Editing a minibinder against an iron chaperone

The target is an iron chaperone from Bifidobacterium tsurumiense, or possibly one domain of it.

Target sequence: MTENAVDAKLIEEYIAEQPEERQAILRKVHETIDAAIGQYTATMAYGMPTYRGRRNIIHFASQKHLLGIYPGSQAIVQFAEELKPYKTSKGAIQFPFDKPIPYELIGRIAKWGYGQQS

Starting binder sequence: SREELKKKIDSFLEKVLKLFSSDDEAFKGVSEEVEKLSMDLVSAIDEDDFSDEELLDKYNKLKNKLN

Structure prediction before any mutation:
Amino acid sequence: MTENAVDAKLIEEYIAEQPEERQAILRKVHETIDAAIGQYTATMAYGMPTYRGRRNIIHFASQKHLLGIYPGSQAIVQFAEELKPYKTSKGAIQFPFDKPIPYELIGRIAKWGYGQQS
Amino acid sequence: SREELKKKIDSFLEKVLKLFSSDDEAFKGVSEEVEKLSMDLVSAIDEDDFSDEELLDKYNKLKNKLN
């Protein structure tokens, strides 16, 4: 068990509650974020899987027709050029499930956010 | 208190986000606007850039749209 994982079971339980056709995608999202950040506490915030260091680093949610990624407003600014194809709000990114999920981009965003909290 | 406000908003957002993942036909018409406002509220509470008054305003705005 890693020092990061206080209760990663909560994220696994969240994924299992989602529509079955989304579960493989959501597991890969979790695996991507887990691999990208070094130390974190896994928890649920706002009903979403949450990766917390000194503060919340990133969240994800299975939403109506999209994967929501919540890396915070500074990450949105930092990755603005690469995020041009996607709908964004101040601190969140919309990745439609009916299009390919850019796991590598998600991983880079998570890694960048992890690095900013120091 | 700030912590009490954050707990209230956290619980509220949990309910809102469950609606988005629901197959409930009654929720069919809930729009991109409610989804966008919930995403904005998550960002605001998470970044801790806003006063209690500003957070409460964002919370009430979303709550009123759901009524």
């Amino acid at each position: 068990m890693t020092e990061n994982a206080v209760d990663a079971k909560l994220i696994e339980e969240y994924i299992a509650e989602q529509p079955e056709e989304r579960q493989a995608i959501l597991r890969k999202v979790h695996e991507t974020i887990d691999a990208a950040i070094g130390q974190y506490t896994a928890t649920m915030a706002y009903g979403m899987p949450t990766y917390r260091g000194r503060r919340n680093i990133i969240h994800f949610a299975s939403q109506k027709h999209l994967l929501g990624i919540y890396p915070g407003s500074q990450a949105i600014v930092q990755f603005a050029e690469e995020l041009k194809p996607y709908k964004t709000s101040k601190g969140a990114i919309q990745f439609p499930f009916d299009k390919p999920i850019p796991y590598e981009l998600i991983g880079r965003i998570a890694k960048w956010g992890y690095g900013q909290q120091s | 208190s700030r912590e009490e406000l954050k707990k209230k908003i956290d619980s509220f957002l949990e309910k809102v986000l469950k609606l988005f993942s629901s197959d409930d036909e009654a929720f069919k018409g809930v729009s991109e606007e409610v989804e966008k406002l919930s995403m904005d509220l998550v960002s605001a509470i998470d970044e801790d850039d806003f006063s209690d008054e500003e957070l409460l305003d964002k919370y009430n705005k979303l709550k009123n749209k759901l009524n």

Every structure and effect described here is a computational prediction, and none has been checked by experiment.

Round 1 makes the edit Asp46His in the starting binder, and predicted affinity decreases. Asp46, on the binder's second helix, hydrogen-bonds to the target's Tyr46, Asn56 and His59. With histidine there, the binder cannot be placed reliably, so its new contacts are unknown. A largely neutral ring may be a poor substitute for a compact carboxylate among these polar partners. The starting design remains the incumbent, the best design so far and the basis for the next edit.

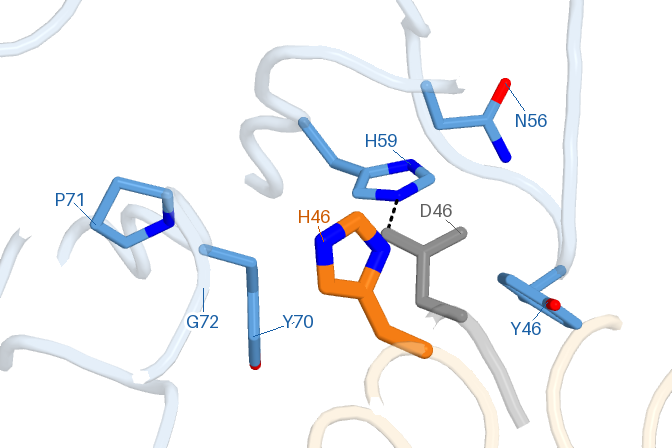
Asp46His is shown near target Tyr46, Asn56 and His59, with the old side chain in gray, the new one in orange and the target's residues in blue. Throughout, dashed lines are the polar contacts of just the one model drawn; the text counts only contacts that most of the models share.

Round 2 combines Val42Leu, Ile45Ala and Asp46Gln on the second helix, for a predicted loss. Leu42 keeps valine's contacts with target Met48 and Tyr70 and adds target Tyr46, which Ala45 still touches. Binder Ser38 gains a hydrogen bond to target Gln63. Gln46, however, bonds only to target His59, giving up the bonds to target Tyr46 and Asn56. That thinner network is a plausible cause, though the edits are not separated here.

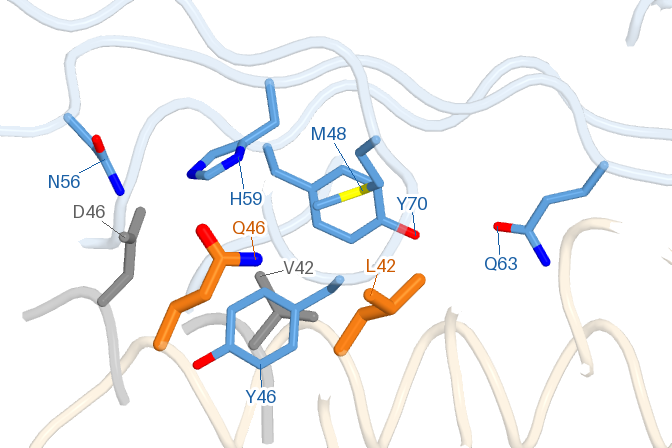
Asp46Gln and Val42Leu are shown with target Tyr46, Met48, Asn56, His59 and Tyr70.

In round 3, Glu47Arg is predicted to bind more weakly than the incumbent. Glu47, in the loop after the binder's second helix, lies against target Gly72 and hydrogen-bonds to both the backbone and side chain of target Ser73. Arginine stays by Gly72 but bonds to the target backbone at Asn56 and Pro71. The Ser73 site probably prefers a hydrogen-bond acceptor, a role that arginine's side chain cannot fill.

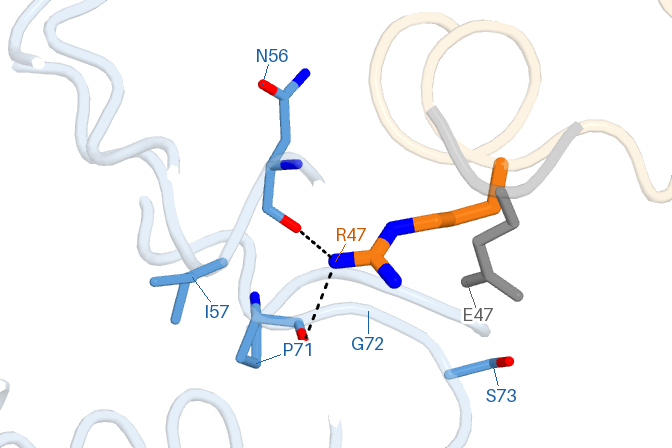
Glu47Arg is shown with target Asn56, Pro71, Gly72 and Ser73.

Round 4 tries Leu13Glu on the first helix, and predicted affinity is lower. Both side chains rest against target Tyr46. Elsewhere, binder Asp40 gains a bond to the backbone of target Lys90, while binder Asp46 loses its packing against target His59. A likely cost is putting a charge, which prefers water, where leucine offers the aromatic ring a nonpolar surface.

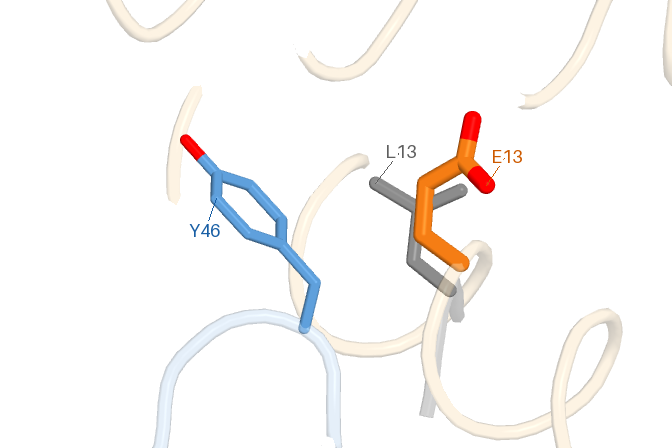
Leu13Glu is shown beside target Tyr46.

Round 5, Phe20Ile, leaves predicted affinity about the same. This first-helix position lies against target Gln63 with either residue, so the aromatic ring seems dispensable. Ile20 adds a backbone-to-backbone hydrogen bond with target Lys64, and binder Ser21 and Asp23 pick up a hydrogen bond and a salt bridge, respectively, with target Arg22. Asp23 also approaches the like-charged target Glu21, which may offset these additions. The edit is not kept.

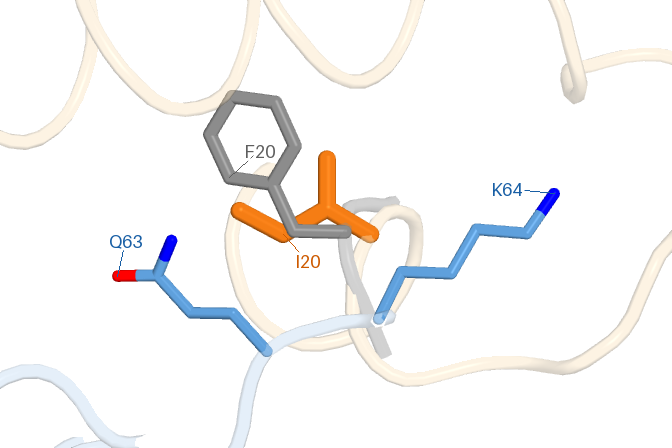
Phe20Ile is shown with target Gln63 and Lys64.

Round 6 tests Ser21Ala, with no clear predicted change. Serine, on the first helix, only grazes target Gln18 and Ser62, and alanine is similarly peripheral beside target Ser62, Gln63 and Lys64. Binder Asp23 gains a salt bridge to that lysine without a net benefit. The serine hydroxyl appears to contribute little, and the incumbent stands.

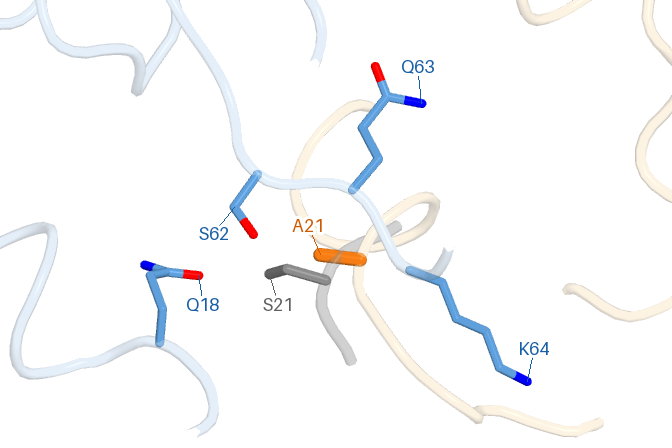
Ser21Ala is shown with target Gln18, Ser62, Gln63 and Lys64.

Round 7 brings Ile45Val, Asp46Arg and Glu47Asp together, and predicted affinity holds roughly level. Val45 still touches target Tyr46. Arg46 loses aspartate's bond to that tyrosine but keeps one to target His59 and reaches the target backbone at Asn56, Ile57 and Pro71. Asp47 retains the bond to the side chain of target Ser73, though not to its backbone. Arginine may compensate by building a different network, at least alongside these neighbors. None of the edits is carried forward.

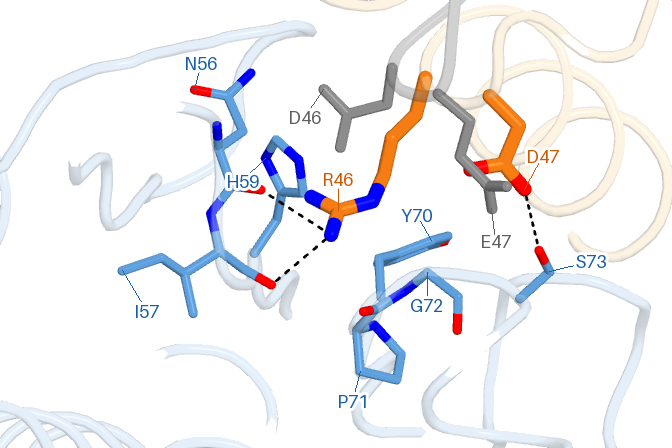
Asp46Arg and Glu47Asp are shown with target Asn56, Ile57, His59, Pro71 and Ser73.

With Glu35Gln in round 8, predicted affinity is essentially unchanged. Glu35, on the second helix, hydrogen-bonds to target Gln63 and leans on target Leu66. Glutamine keeps the bond and loses the packing, while binder Glu14 and Leu17 gain contact with target Tyr46. The charge at position 35 seems to matter little in this pose, and the incumbent is retained.

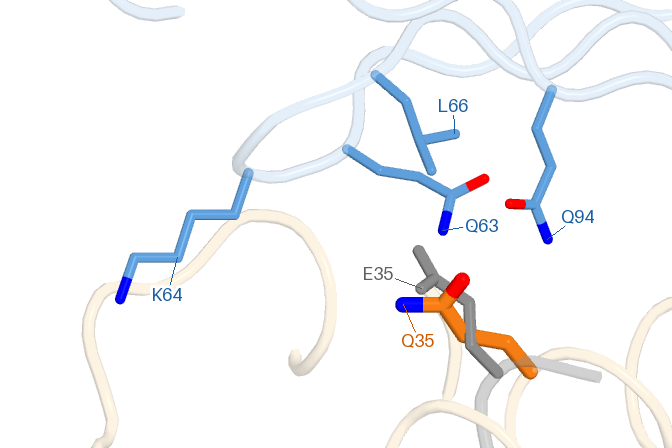
Glu35Gln is shown with target Gln63, Lys64, Leu66 and Gln94.

Round 9 makes Glu47Lys and gives a predicted loss. The modelled complex is too uncertain to say what replaces glutamate's bonds to target Ser73. Lysine, like arginine, is positive and donates hydrogen bonds, so the result fits the idea that this loop position needs an acceptor.

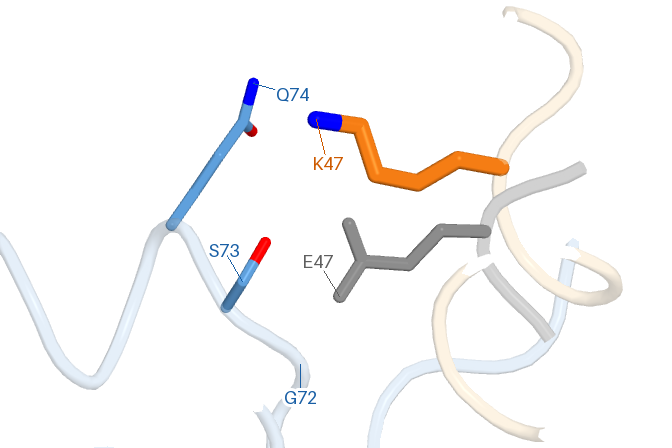
Glu47Lys is shown with target Gly72, Ser73 and Gln74.

Round 10 introduces Leu13Tyr, and predicted affinity decreases sharply. Leucine sits against target Tyr46, whereas the tyrosine variant has no dependable binding geometry from which to read contacts. A larger, rigid ring with a polar tip may simply not fit the space that leucine fills.

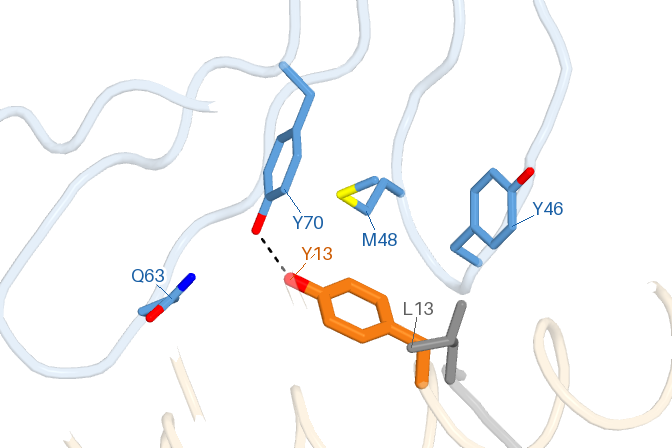
Leu13Tyr is shown with target Tyr46, Met48, Gln63 and Tyr70.

Round 11 makes Met39Glu on the second helix, and the design is predicted to bind more tightly. Methionine lies across target Gln63, Leu66, Tyr70, Ala92 and Gln94. Glutamate keeps Tyr70 and Ala92, reaches target Ser89 and Gly91, and hydrogen-bonds to Ser89. The binder shifts as well, with its Glu35 forming a salt bridge to target Lys87 and its Glu14 meeting target Tyr46. Glutamate may suit this partly polar patch because its carbon stem can pack while its tip accepts a bond, although the shift could also contribute. This design becomes the incumbent.

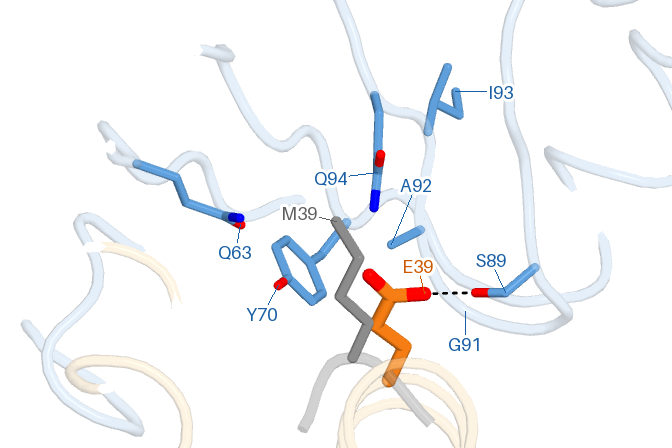
Met39Glu is shown with target Gln63, Tyr70, Ser89, Gly91, Ala92 and Gln94.

Round 12 repeats Glu47Lys on the new incumbent, for a large predicted loss. This time the contacts can be read. The backbone of binder residue 47 bonds to target Arg55 before and after the edit, but lysine loses both the backbone and side-chain bonds to target Ser73. This supports the inference that the acidic side chain matters for its hold on Ser73.

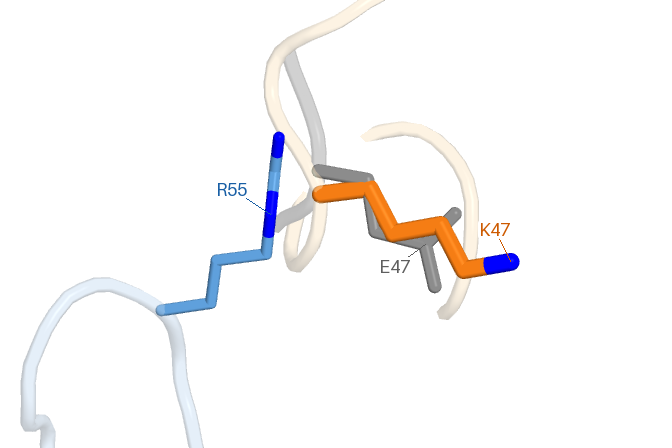
Glu47Lys is shown near target Arg55, with the old binder laid onto the new pose.

Round 13 returns to Asp46His, and predicted affinity is far lower. The incumbent's aspartate still bonds to target Tyr46, Asn56 and His59, and the histidine variant again yields no trustworthy arrangement. Losses in both backgrounds suggest that histidine is poorly matched to this site.

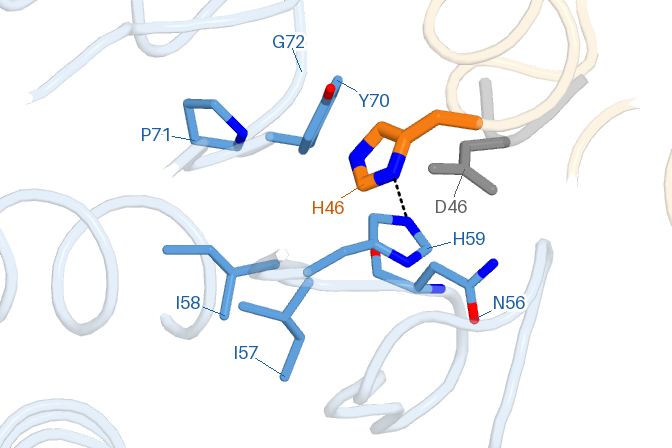
Asp46His is shown with target Asn56, Ile57, His59 and Tyr70.

In round 14, Ile45Ala is tried alone, and predicted affinity increases. Both residues touch target Tyr46 from the second helix, and no other contacts change, so the contacts do not explain the gain. Alanine's strong helix preference or reduced crowding might contribute. The result also suggests that the loss in round 2 comes from the accompanying edits, though the background differs. Ala45 joins Glu39 in the incumbent.

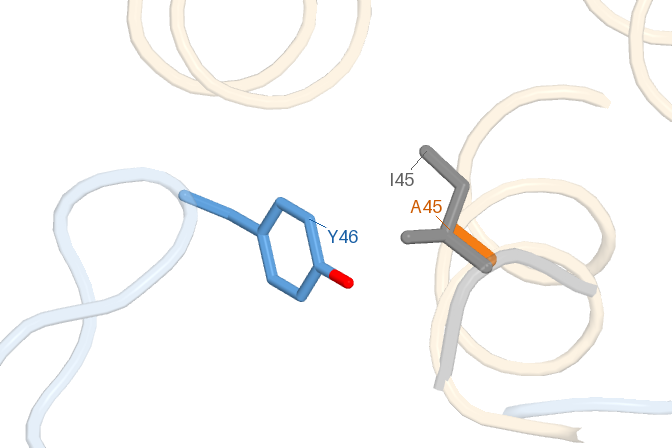
Ile45Ala is shown beside target Tyr46.

Round 15 combines Ile9Ala, Leu17Phe and Glu35Arg, and the variant is predicted to bind more weakly. On the first helix, Ala9 loses isoleucine's faint contact with target Tyr46, while Phe17 keeps leucine's contact with target Met48 and extends to target Ala61 and Tyr70. Arg35 trades a salt bridge with target Lys87 and a bond to target Gln94 for a bond to target Gln63 and contact with target Leu66. Binder Val42 also comes away from target Tyr70. Crowding by the ring or the charge reversal could be responsible, but no edit can be singled out.

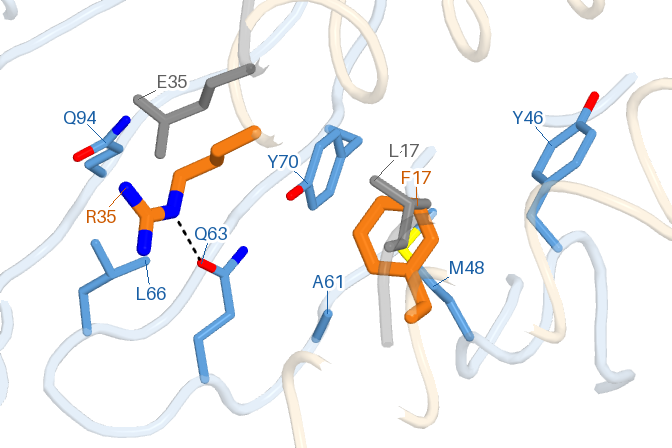
Leu17Phe and Glu35Arg are shown with target Met48, Ala61, Gln63, Leu66, Tyr70 and Gln94.

Round 16, Ala45Ser, makes no appreciable difference to predicted affinity. Serine keeps the contact with target Tyr46 and adds a hydrogen bond to it. That bond may only repay the cost of taking the hydroxyl out of water. Either small residue appears acceptable, and the incumbent keeps alanine.

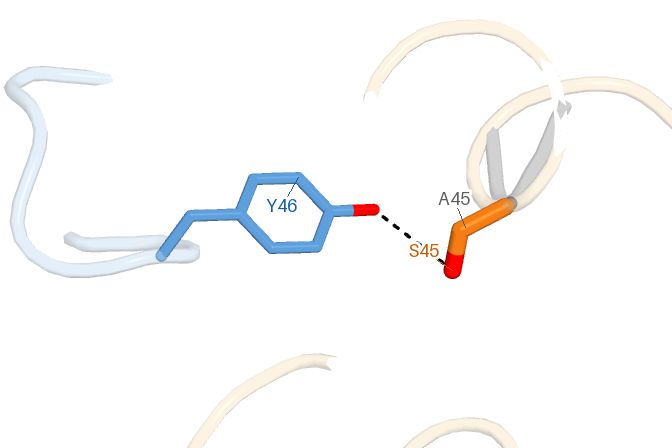
Ala45Ser is shown beside target Tyr46.

Round 17 combines Phe20Leu, Glu35Ile and Ser43His, for a predicted gain. Leu20 preserves phenylalanine's contact with target Gln63 and its backbone bond to target Lys64. Ile35 gives up the links to target Lys87 and Gln94 and only skims the surface. His43, on the second helix, settles against target Lys90 and Gly91, which serine hardly reaches. Binder Ser21 gains a backbone bond to target Arg22, and binder Asp23 meets target Pro19 while nearing the like-charged target Glu21. Better coverage of the target loop by histidine is one possible reason, but the gain belongs to the edits as a set, and all three enter the incumbent.

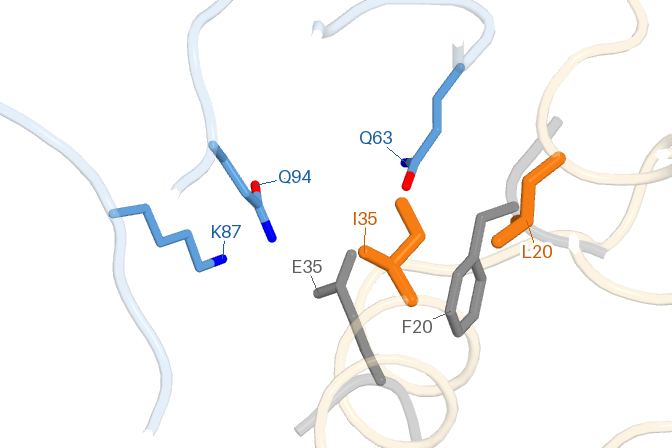
Phe20Leu and Glu35Ile are shown with target Gln63, Lys87 and Gln94.

Round 18 tests Leu13Phe, and predicted affinity is much lower. Phenylalanine extends leucine's contact with target Tyr46 to target Met48 and Tyr70. Other contacts rearrange, with binder His43 gaining a bond to target Ser73, binder Ser21 moving from target Arg22 to target Ser62, and binder Asp23 leaving target Pro19. Since tyrosine also brings a large loss here, ring bulk is a likelier problem than the hydroxyl. Touching more of the target need not mean fitting it better.

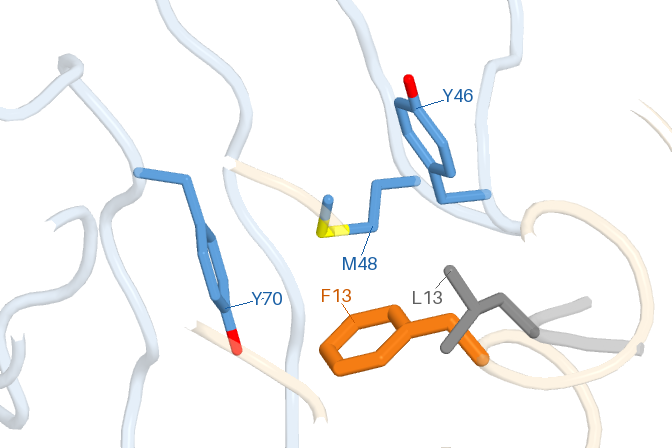
Leu13Phe is shown with target Tyr46, Met48 and Tyr70.

The best design overall is the incumbent from round 17, which carries Phe20Leu, Glu35Ile, Met39Glu, Ser43His and Ile45Ala. Its interface is modelled with confidence, and its predicted affinity is far higher than that of the starting design.

Final binder sequence: SREELKKKIDSFLEKVLKLLSSDDEAFKGVSEEVIKLSEDLVHAADEDDFSDEELLDKYNKLKNKLN

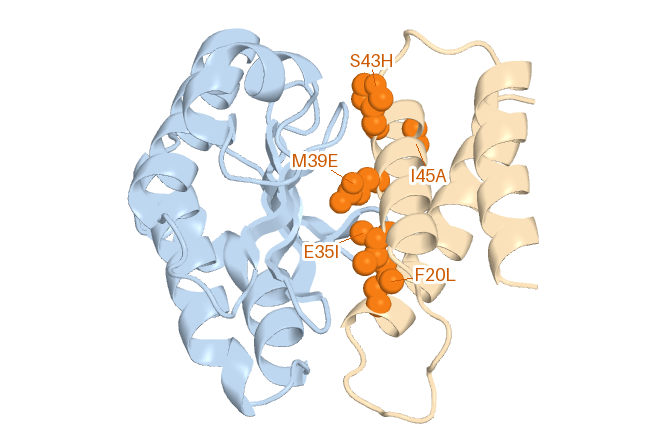
The whole final complex is shown with the target in pale blue, the binder in pale orange and the side chains that differ from the start as orange spheres.

The predictions favor a binder whose two contacting helices surround target Tyr46, Met48 and Tyr70 with nonpolar side chains of modest size. Binder Leu13, Leu17, Val42 and Ala45 fill this role, while binder Asp10, never edited, bonds to the backbone of target Tyr46. Position 13 does best with leucine, since glutamate gives a predicted loss and both aromatics tried give large ones. Position 45 favors a small residue, alanine or serine. Larger residues at 17 and 42 appear only in combinations with predicted losses, so the case against them is less certain.

Around that core, the predictions favor acidic side chains with specific hydrogen-bond partners. Binder Glu39 engages target Ser89 and Gln94, binder Asp46 engages target Tyr46, Asn56 and His59, and binder Glu47 engages target Ser73. Histidine at 46 and lysine or arginine at 47 are best avoided, although arginine at 46 is tolerated in one combination that keeps an acid at 47. Binder positions 20, 21 and 35 are more permissive, and Leu20, Ile35 and His43 are favored as a group. Extra bonds or wider contact alone do not reliably raise predicted affinity, so the designs to prefer keep the core side chains compact and the acidic groups paired.